The target was an ArsR/SmtB family transcription factor from unclassified Roseibium, possibly a single domain of the protein.

Target sequence: MDRAFHALGDGTRREIISMLARSGAQSANQLRAPFNVAQPTISKHLKVLETAGLVRREVAGRVHLFHLETAPLQQAEDWIASHRSFWEGTLRRLDQFVGATDPEDGTS

Starting nanobody (VHH), numbered sequentially along the chain: QVQLVETGGGLVQPGGSLRLSCTASGFNSNYKSMTWYRQAPGKQRELVAVILLDDDETNYTDSVRGRFTISRDNTKNMVYLQMNSLKPEDTAVYYCNVPATDSWGQGTQVTVSS

All structures and binding effects described here were computed rather than measured, and they may be mistaken.

The first variant evaluated was V50N, in the binder's CDR2. It was predicted to bind far more weakly than the starting design, which remained the incumbent. V50 had rested against target V63 and L65, two nonpolar strand residues, whereas the variant could not be placed with confidence. An amide probably suited this patch poorly, since it would shed water without finding hydrogen-bond partners.

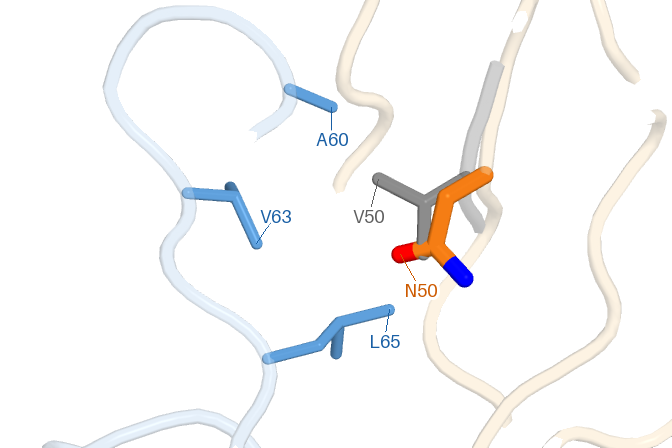
V50N laid onto the incumbent's pose near target A60, V63 and L65, with the old side chain in gray, the new one in orange and target residues in blue. These views use one predicted model apiece and draw its polar contacts as dashes; some don't hold up in repeat predictions, and the text doesn't count them.

The predicted change in binding for K32R, in CDR1, was negligible, and the swap was not kept. K32 had lain against target S23 and Q26, with backbone hydrogen bonds to S23 and Q30. Arginine, also long and positive, kept that packing and added a hydrogen bond to Q26 and packing on Q30. These gains may have been offset by the loss of the backbone bond to S23, binder Y31's contact with S23 and binder S33's bond to target A25.

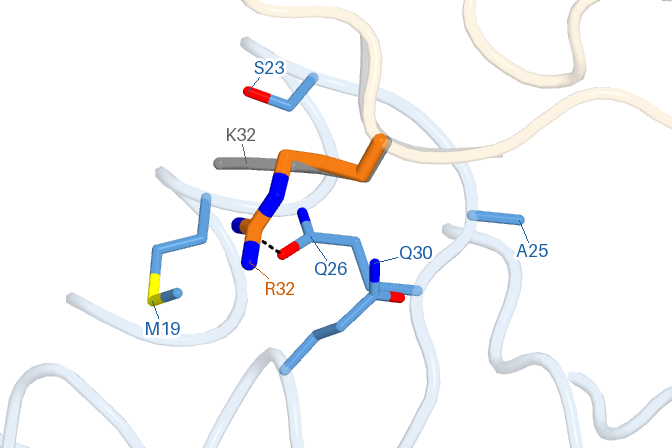
K32R with target S23, A25, Q26 and Q30.

The expected effect on affinity of N28T with S33F, both in CDR1, was strongly detrimental, and both were discarded. N28 had only grazed target R22, while S33 had hydrogen-bonded to the backbone of target A25. No reliable pose emerged. Replacing a small hydroxyl with a bulky ring that could not make this bond was a plausible cause, although the swaps were not separated.

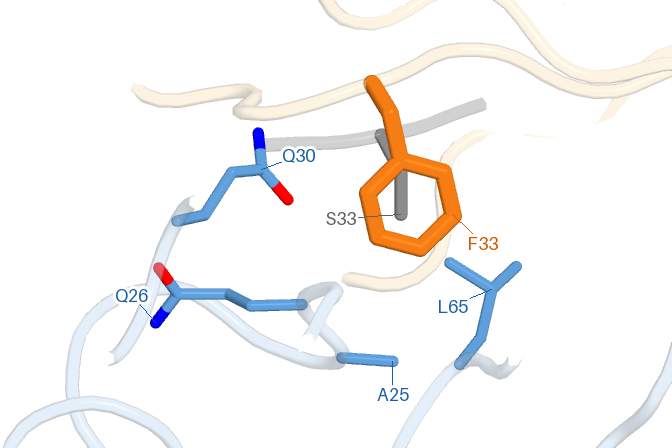
S33F with target A25, Q26, Q30 and L65.

In the calculations, K32E appeared to compromise binding severely and was dropped. The variant had no dependable pose, so the fate of the CDR1 contacts with target S23, Q26 and Q30 was unknown. Because arginine had been tolerated, the site may favor a long, positive side chain, although no salt bridge had been seen to explain such a preference.

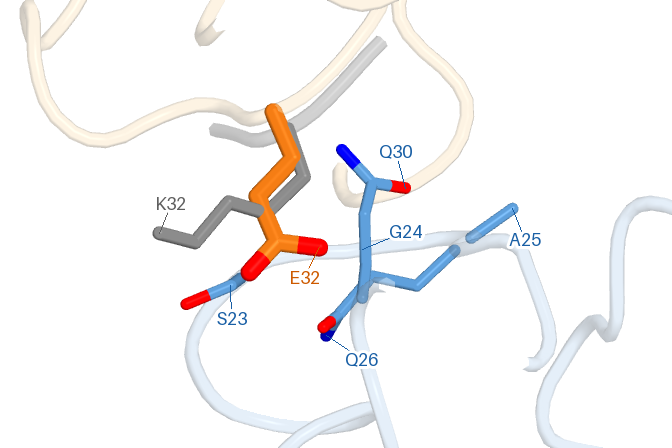
K32E laid onto the incumbent's pose near target S23, Q26 and Q30.

For N30L, in CDR1, the computed verdict was no real difference, and the incumbent stood. Binder N30 had used its backbone to hydrogen-bond to target S23. Leucine preserved that bond, as could be expected of a main-chain contact, and also leaned on target R22 without evident benefit.

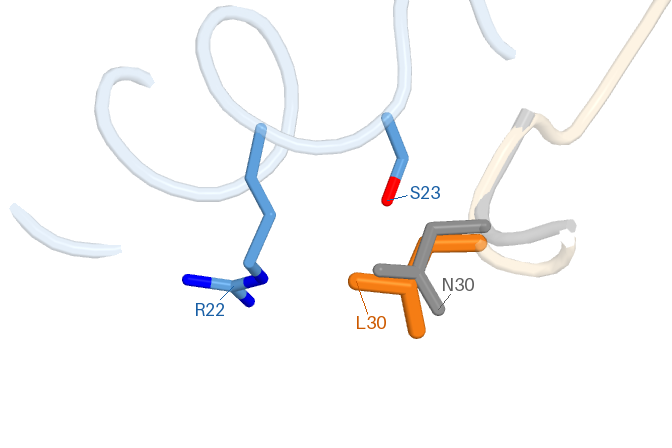
N30L with target R22 and S23.

The N28E variant was evaluated next. It was predicted to bind about as strongly as the incumbent and was not adopted. The glancing contact between this CDR1 position and target R22 gave way to no persistent contact, although binder N30 gained a hydrogen bond to the R22 backbone. Placing an acid near an arginine was thus not enough to form a salt bridge.

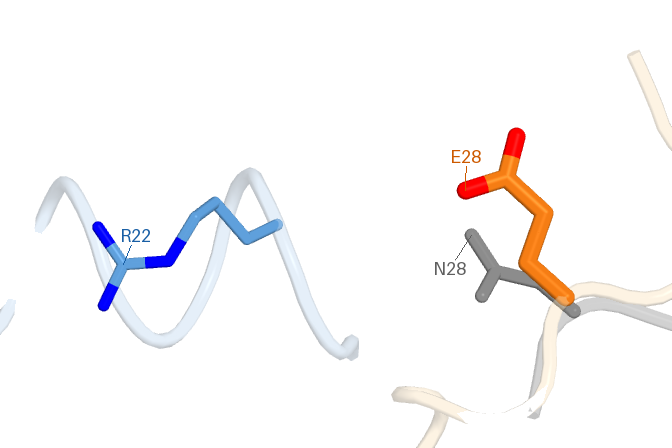
N28E with target R22.

The predicted change in binding for L52M, in CDR2, was a clear decrease, so leucine stayed. L52 had packed against Q30 in a target helix, and the methionine variant gave no trustworthy pose. Both side chains are nonpolar, which suggested that leucine's branched, less flexible shape mattered as well.

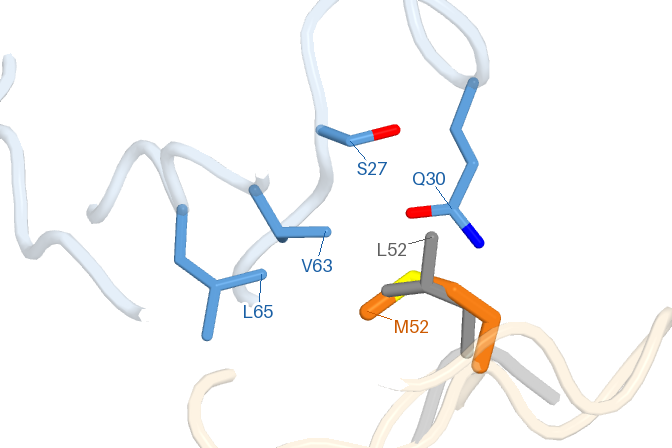
L52M laid onto the incumbent's pose near target S27, Q30, V63 and L65.

The expected effect on affinity of L52Q was strongly detrimental, and it too was rejected. Glutamine could in principle have hydrogen-bonded to target Q30, where leucine had packed, but the complex was not modelled with confidence. The larger penalty than for methionine suggested that polarity added to the cost of a changed shape.

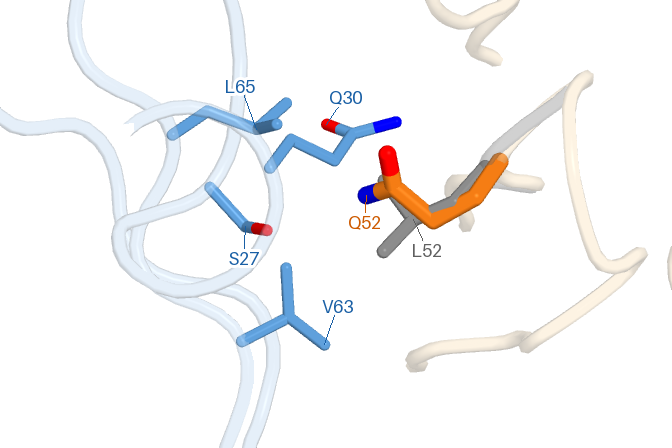
L52Q laid onto the incumbent's pose near target S27, Q30, V63 and L65.

In the calculations, P99G, in CDR3, appeared to boost binding greatly, and this variant became the incumbent. Proline had packed against A25 in a target loop, whereas glycine formed a backbone-to-backbone hydrogen bond with it. With no side chain and greater torsional freedom, glycine may have let CDR3 settle more comfortably against that loop.

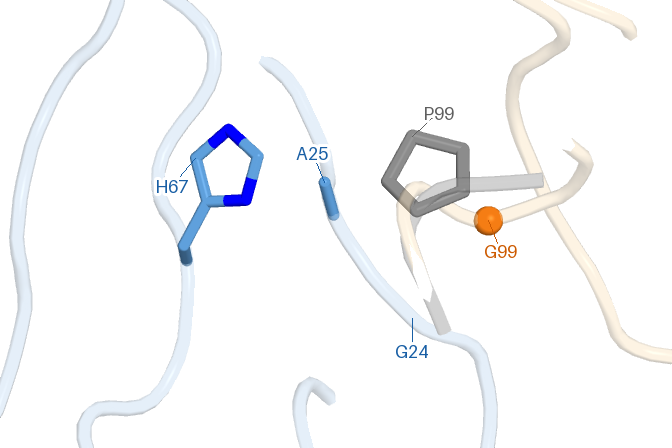
P99G with target G24, A25 and H67.

For N30H in CDR1 with T101D in CDR3, the computed verdict was better, and both joined G99 in the incumbent. Histidine retained the backbone bond to target S23, packed against that residue and hydrogen-bonded to the backbone of target R22. T101 had made no lasting contact, but aspartate formed a salt bridge with target R56 and a hydrogen bond to target H67. Elsewhere, binder N59 gained a bond to the target A60 backbone, and binder Y60 lost its backbone bond to target G61. The new charge pair was an attractive explanation, but neither swap was tested alone.

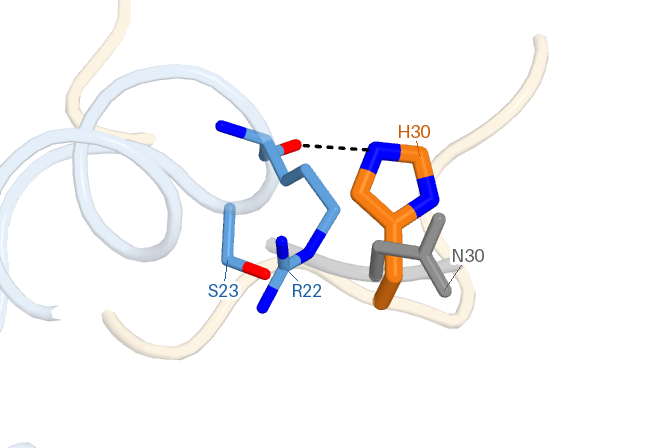
N30H with target R22 and S23.

A variant combining L52S and E57I, both in CDR2, was then evaluated. It was predicted to bind far more weakly than the incumbent and was set aside. In the incumbent, L52 and E57 both packed against target V63. Serine instead hydrogen-bonded to target Q30, and isoleucine made no stable contact. Binder V50 also lost touch with V63, and binder D54 lost its hydrogen bond and packing with Q30. One new polar bond apparently could not repay the loss of cover over V63, though each swap's share was unresolved.

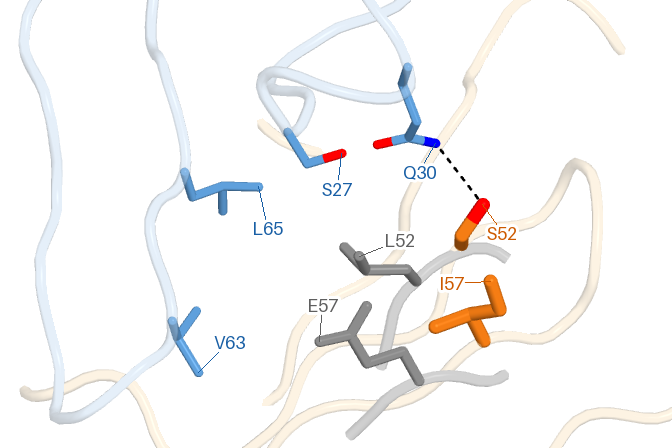
L52S and E57I with target S27, Q30, V63 and L65.

The predicted change in binding for N59Y, in CDR2, was minimal, and the incumbent was retained. N59 had hydrogen-bonded to the target A60 backbone and packed against A60, G61 and V63. Tyrosine gave up the bond and lay against target A60, R62 and V63. Meanwhile binder V50 and L52 came away from V63, and binder K32 stopped packing on target S23. The ring seemed to be accommodated at the expense of other contacts.

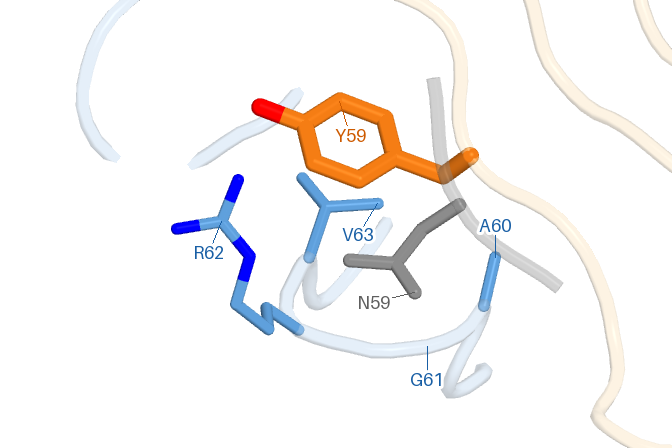
N59Y with target A60, G61, R62 and V63.

The expected effect on affinity of G99D was strongly detrimental, so glycine remained in CDR3. G99 had been bonded to target A25 backbone to backbone, and no credible pose was found with aspartate. So close an approach probably left little room for a side chain, particularly a charged one that needed to stay hydrated.

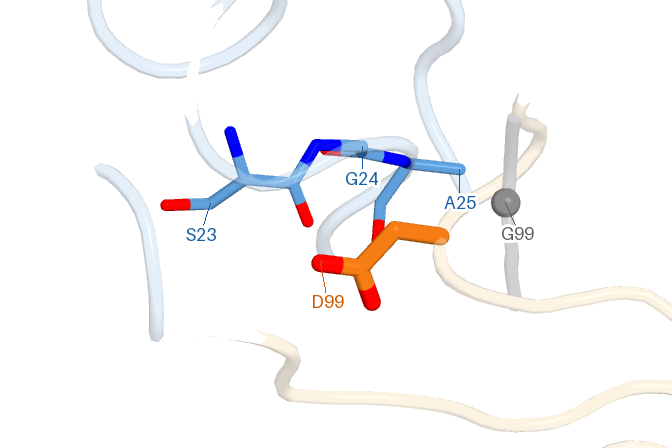
G99D laid onto the incumbent's pose near target S23, G24 and A25.

In the calculations, L52Q with N59E appeared to compromise binding severely, and neither CDR2 swap was carried forward. Glutamine traded leucine's packing on target V63 for a hydrogen bond to target S27 and contact with Q30. Glutamate lost asparagine's bond to target A60 but formed a salt bridge with target R62 and still touched V63. Binder E57 left V63, and binder D101 lost its bond to target H67. L52Q had already been very damaging alone in an earlier background, so it may have accounted for the decline, which the new salt bridge did not prevent.

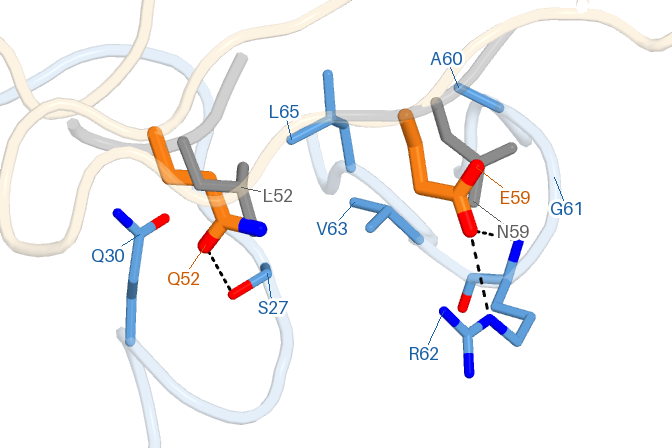
L52Q and N59E with target S27, Q30, A60, R62 and V63.

For L52E with D54W, both in CDR2, the computed verdict was far worse, and the incumbent was unchanged. L52 had covered target V63, while D54 had packed against target Q30 and hydrogen-bonded to it. The variant's pose was too uncertain to interpret. A charge beside the nonpolar patch and a large indole in place of a short hydrogen-bond acceptor were both plausible liabilities.

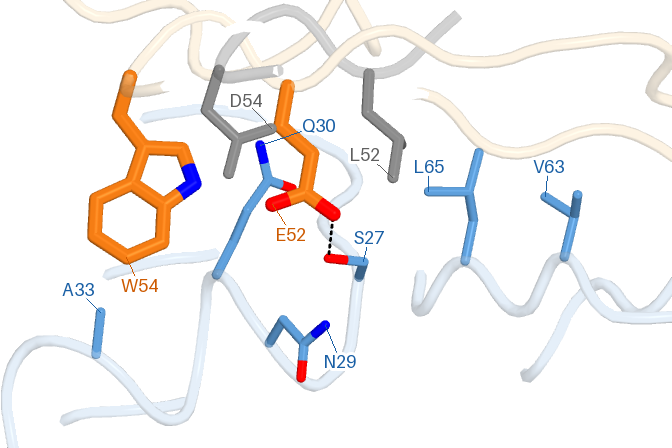
L52E and D54W with target S27, Q30, V63 and L65.

The CDR1 pair Y31Q and K32T was also evaluated. This variant was predicted to bind far more weakly than the incumbent and was not pursued. Y31 had packed against target S23, and K32 against S23 and Q26, with a backbone bond to target Q30. No convincing pose was obtained. Removing the aromatic ring and the long lysine chain together may have stripped away too much contact surface, but the two effects could not be told apart.

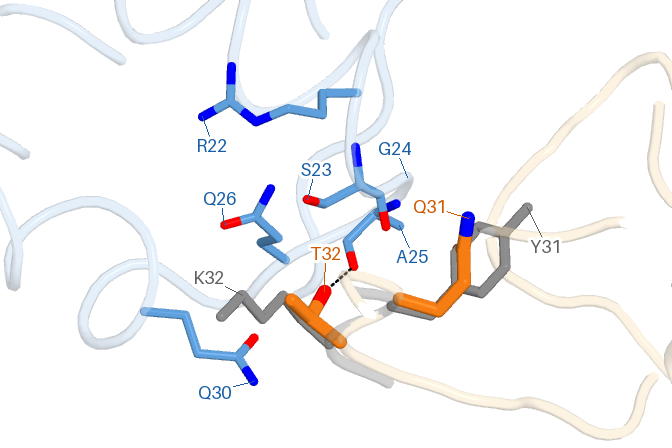
Y31Q and K32T with target S23, Q26 and Q30.

The predicted change in binding for G99P, a reversion in CDR3, was a large decrease, and glycine was kept. In this background proline maintained the backbone bond to target A25 and packed against A25 and H67, while binder Y60 regained its bond to target G61. However, binder L52 and E57 lost contact with target V63, and binder N59 lost its bond to target A60. The A25 bond alone therefore did not explain glycine's advantage. The rigid ring may instead have altered how the binder sat, to the cost of CDR2.

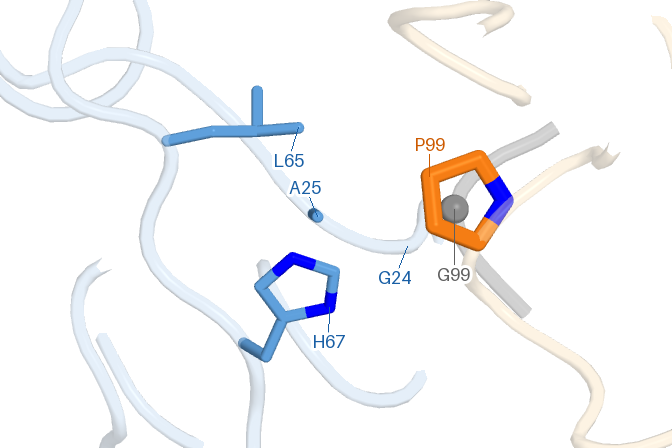
G99P with target G24, A25, L65 and H67.

The expected effect on affinity of N59G, in CDR2, was beneficial, and the variant replaced the incumbent. Glycine gave up asparagine's hydrogen bond to target A60 and its packing on A60, G61 and V63, merely brushing A60 and V63. The neighboring framework residue Y60 recovered its backbone bond to target G61. Removing the side chain may have let the two main chains meet while the packing on V63 was preserved, a combination the proline reversion had not achieved.

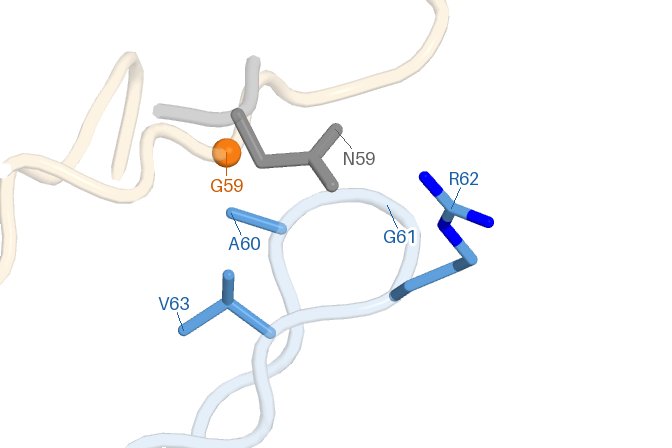
N59G with target A60, G61, R62 and V63.

The best design overall carried N30H, N59G, P99G and T101D. It had a confidently modelled interface and was predicted to bind far more strongly than the starting nanobody.

Final sequence: QVQLVETGGGLVQPGGSLRLSCTASGFNSHYKSMTWYRQAPGKQRELVAVILLDDDETGYTDSVRGRFTISRDNTKNMVYLQMNSLKPEDTAVYYCNVGADDSWGQGTQVTVSS

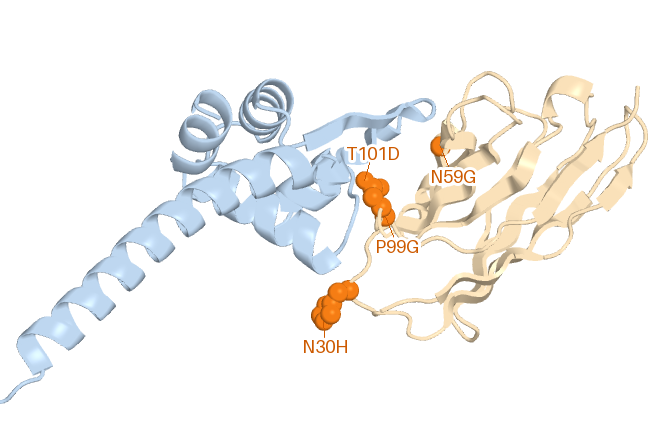
The whole final complex, with the target in pale blue, the binder in pale orange and side chains that differ from the start as orange spheres.

Taken together, the predictions favored branched, nonpolar side chains at binder positions 50 and 52, with V50 on target V63 and L65, and L52 on target S27, Q30 and V63. Binder E57 added packing on V63, and D54 hydrogen-bonded to Q30, although neither was varied alone. Along target residues 23 to 30, the models favored keeping the CDR1 arrangement of an aromatic Y31, a long, positive residue at 32 and a small S33 bonded to the A25 backbone. Binder positions 28 and 30 were more permissive.

Glycine was favored where the main chains met, at binder 99 against target A25 and at binder 59 beside the bond between binder Y60 and target G61. An acid at binder 101, paired with target R56, was also favored, with the caveat that it arrived together with H30. Framework residues Y37 and L47 contacted target E58 but were never varied.

The predictions argued against polar residues at binder 50 or 52, methionine at 52, an acid at 32, and proline or aspartate at 99. Bulky rings at 33 and 54 were suspect, though seen only in paired swaps. More generally, added hydrogen bonds or salt bridges brought no predicted gain in variants that loosened the packing around target V63.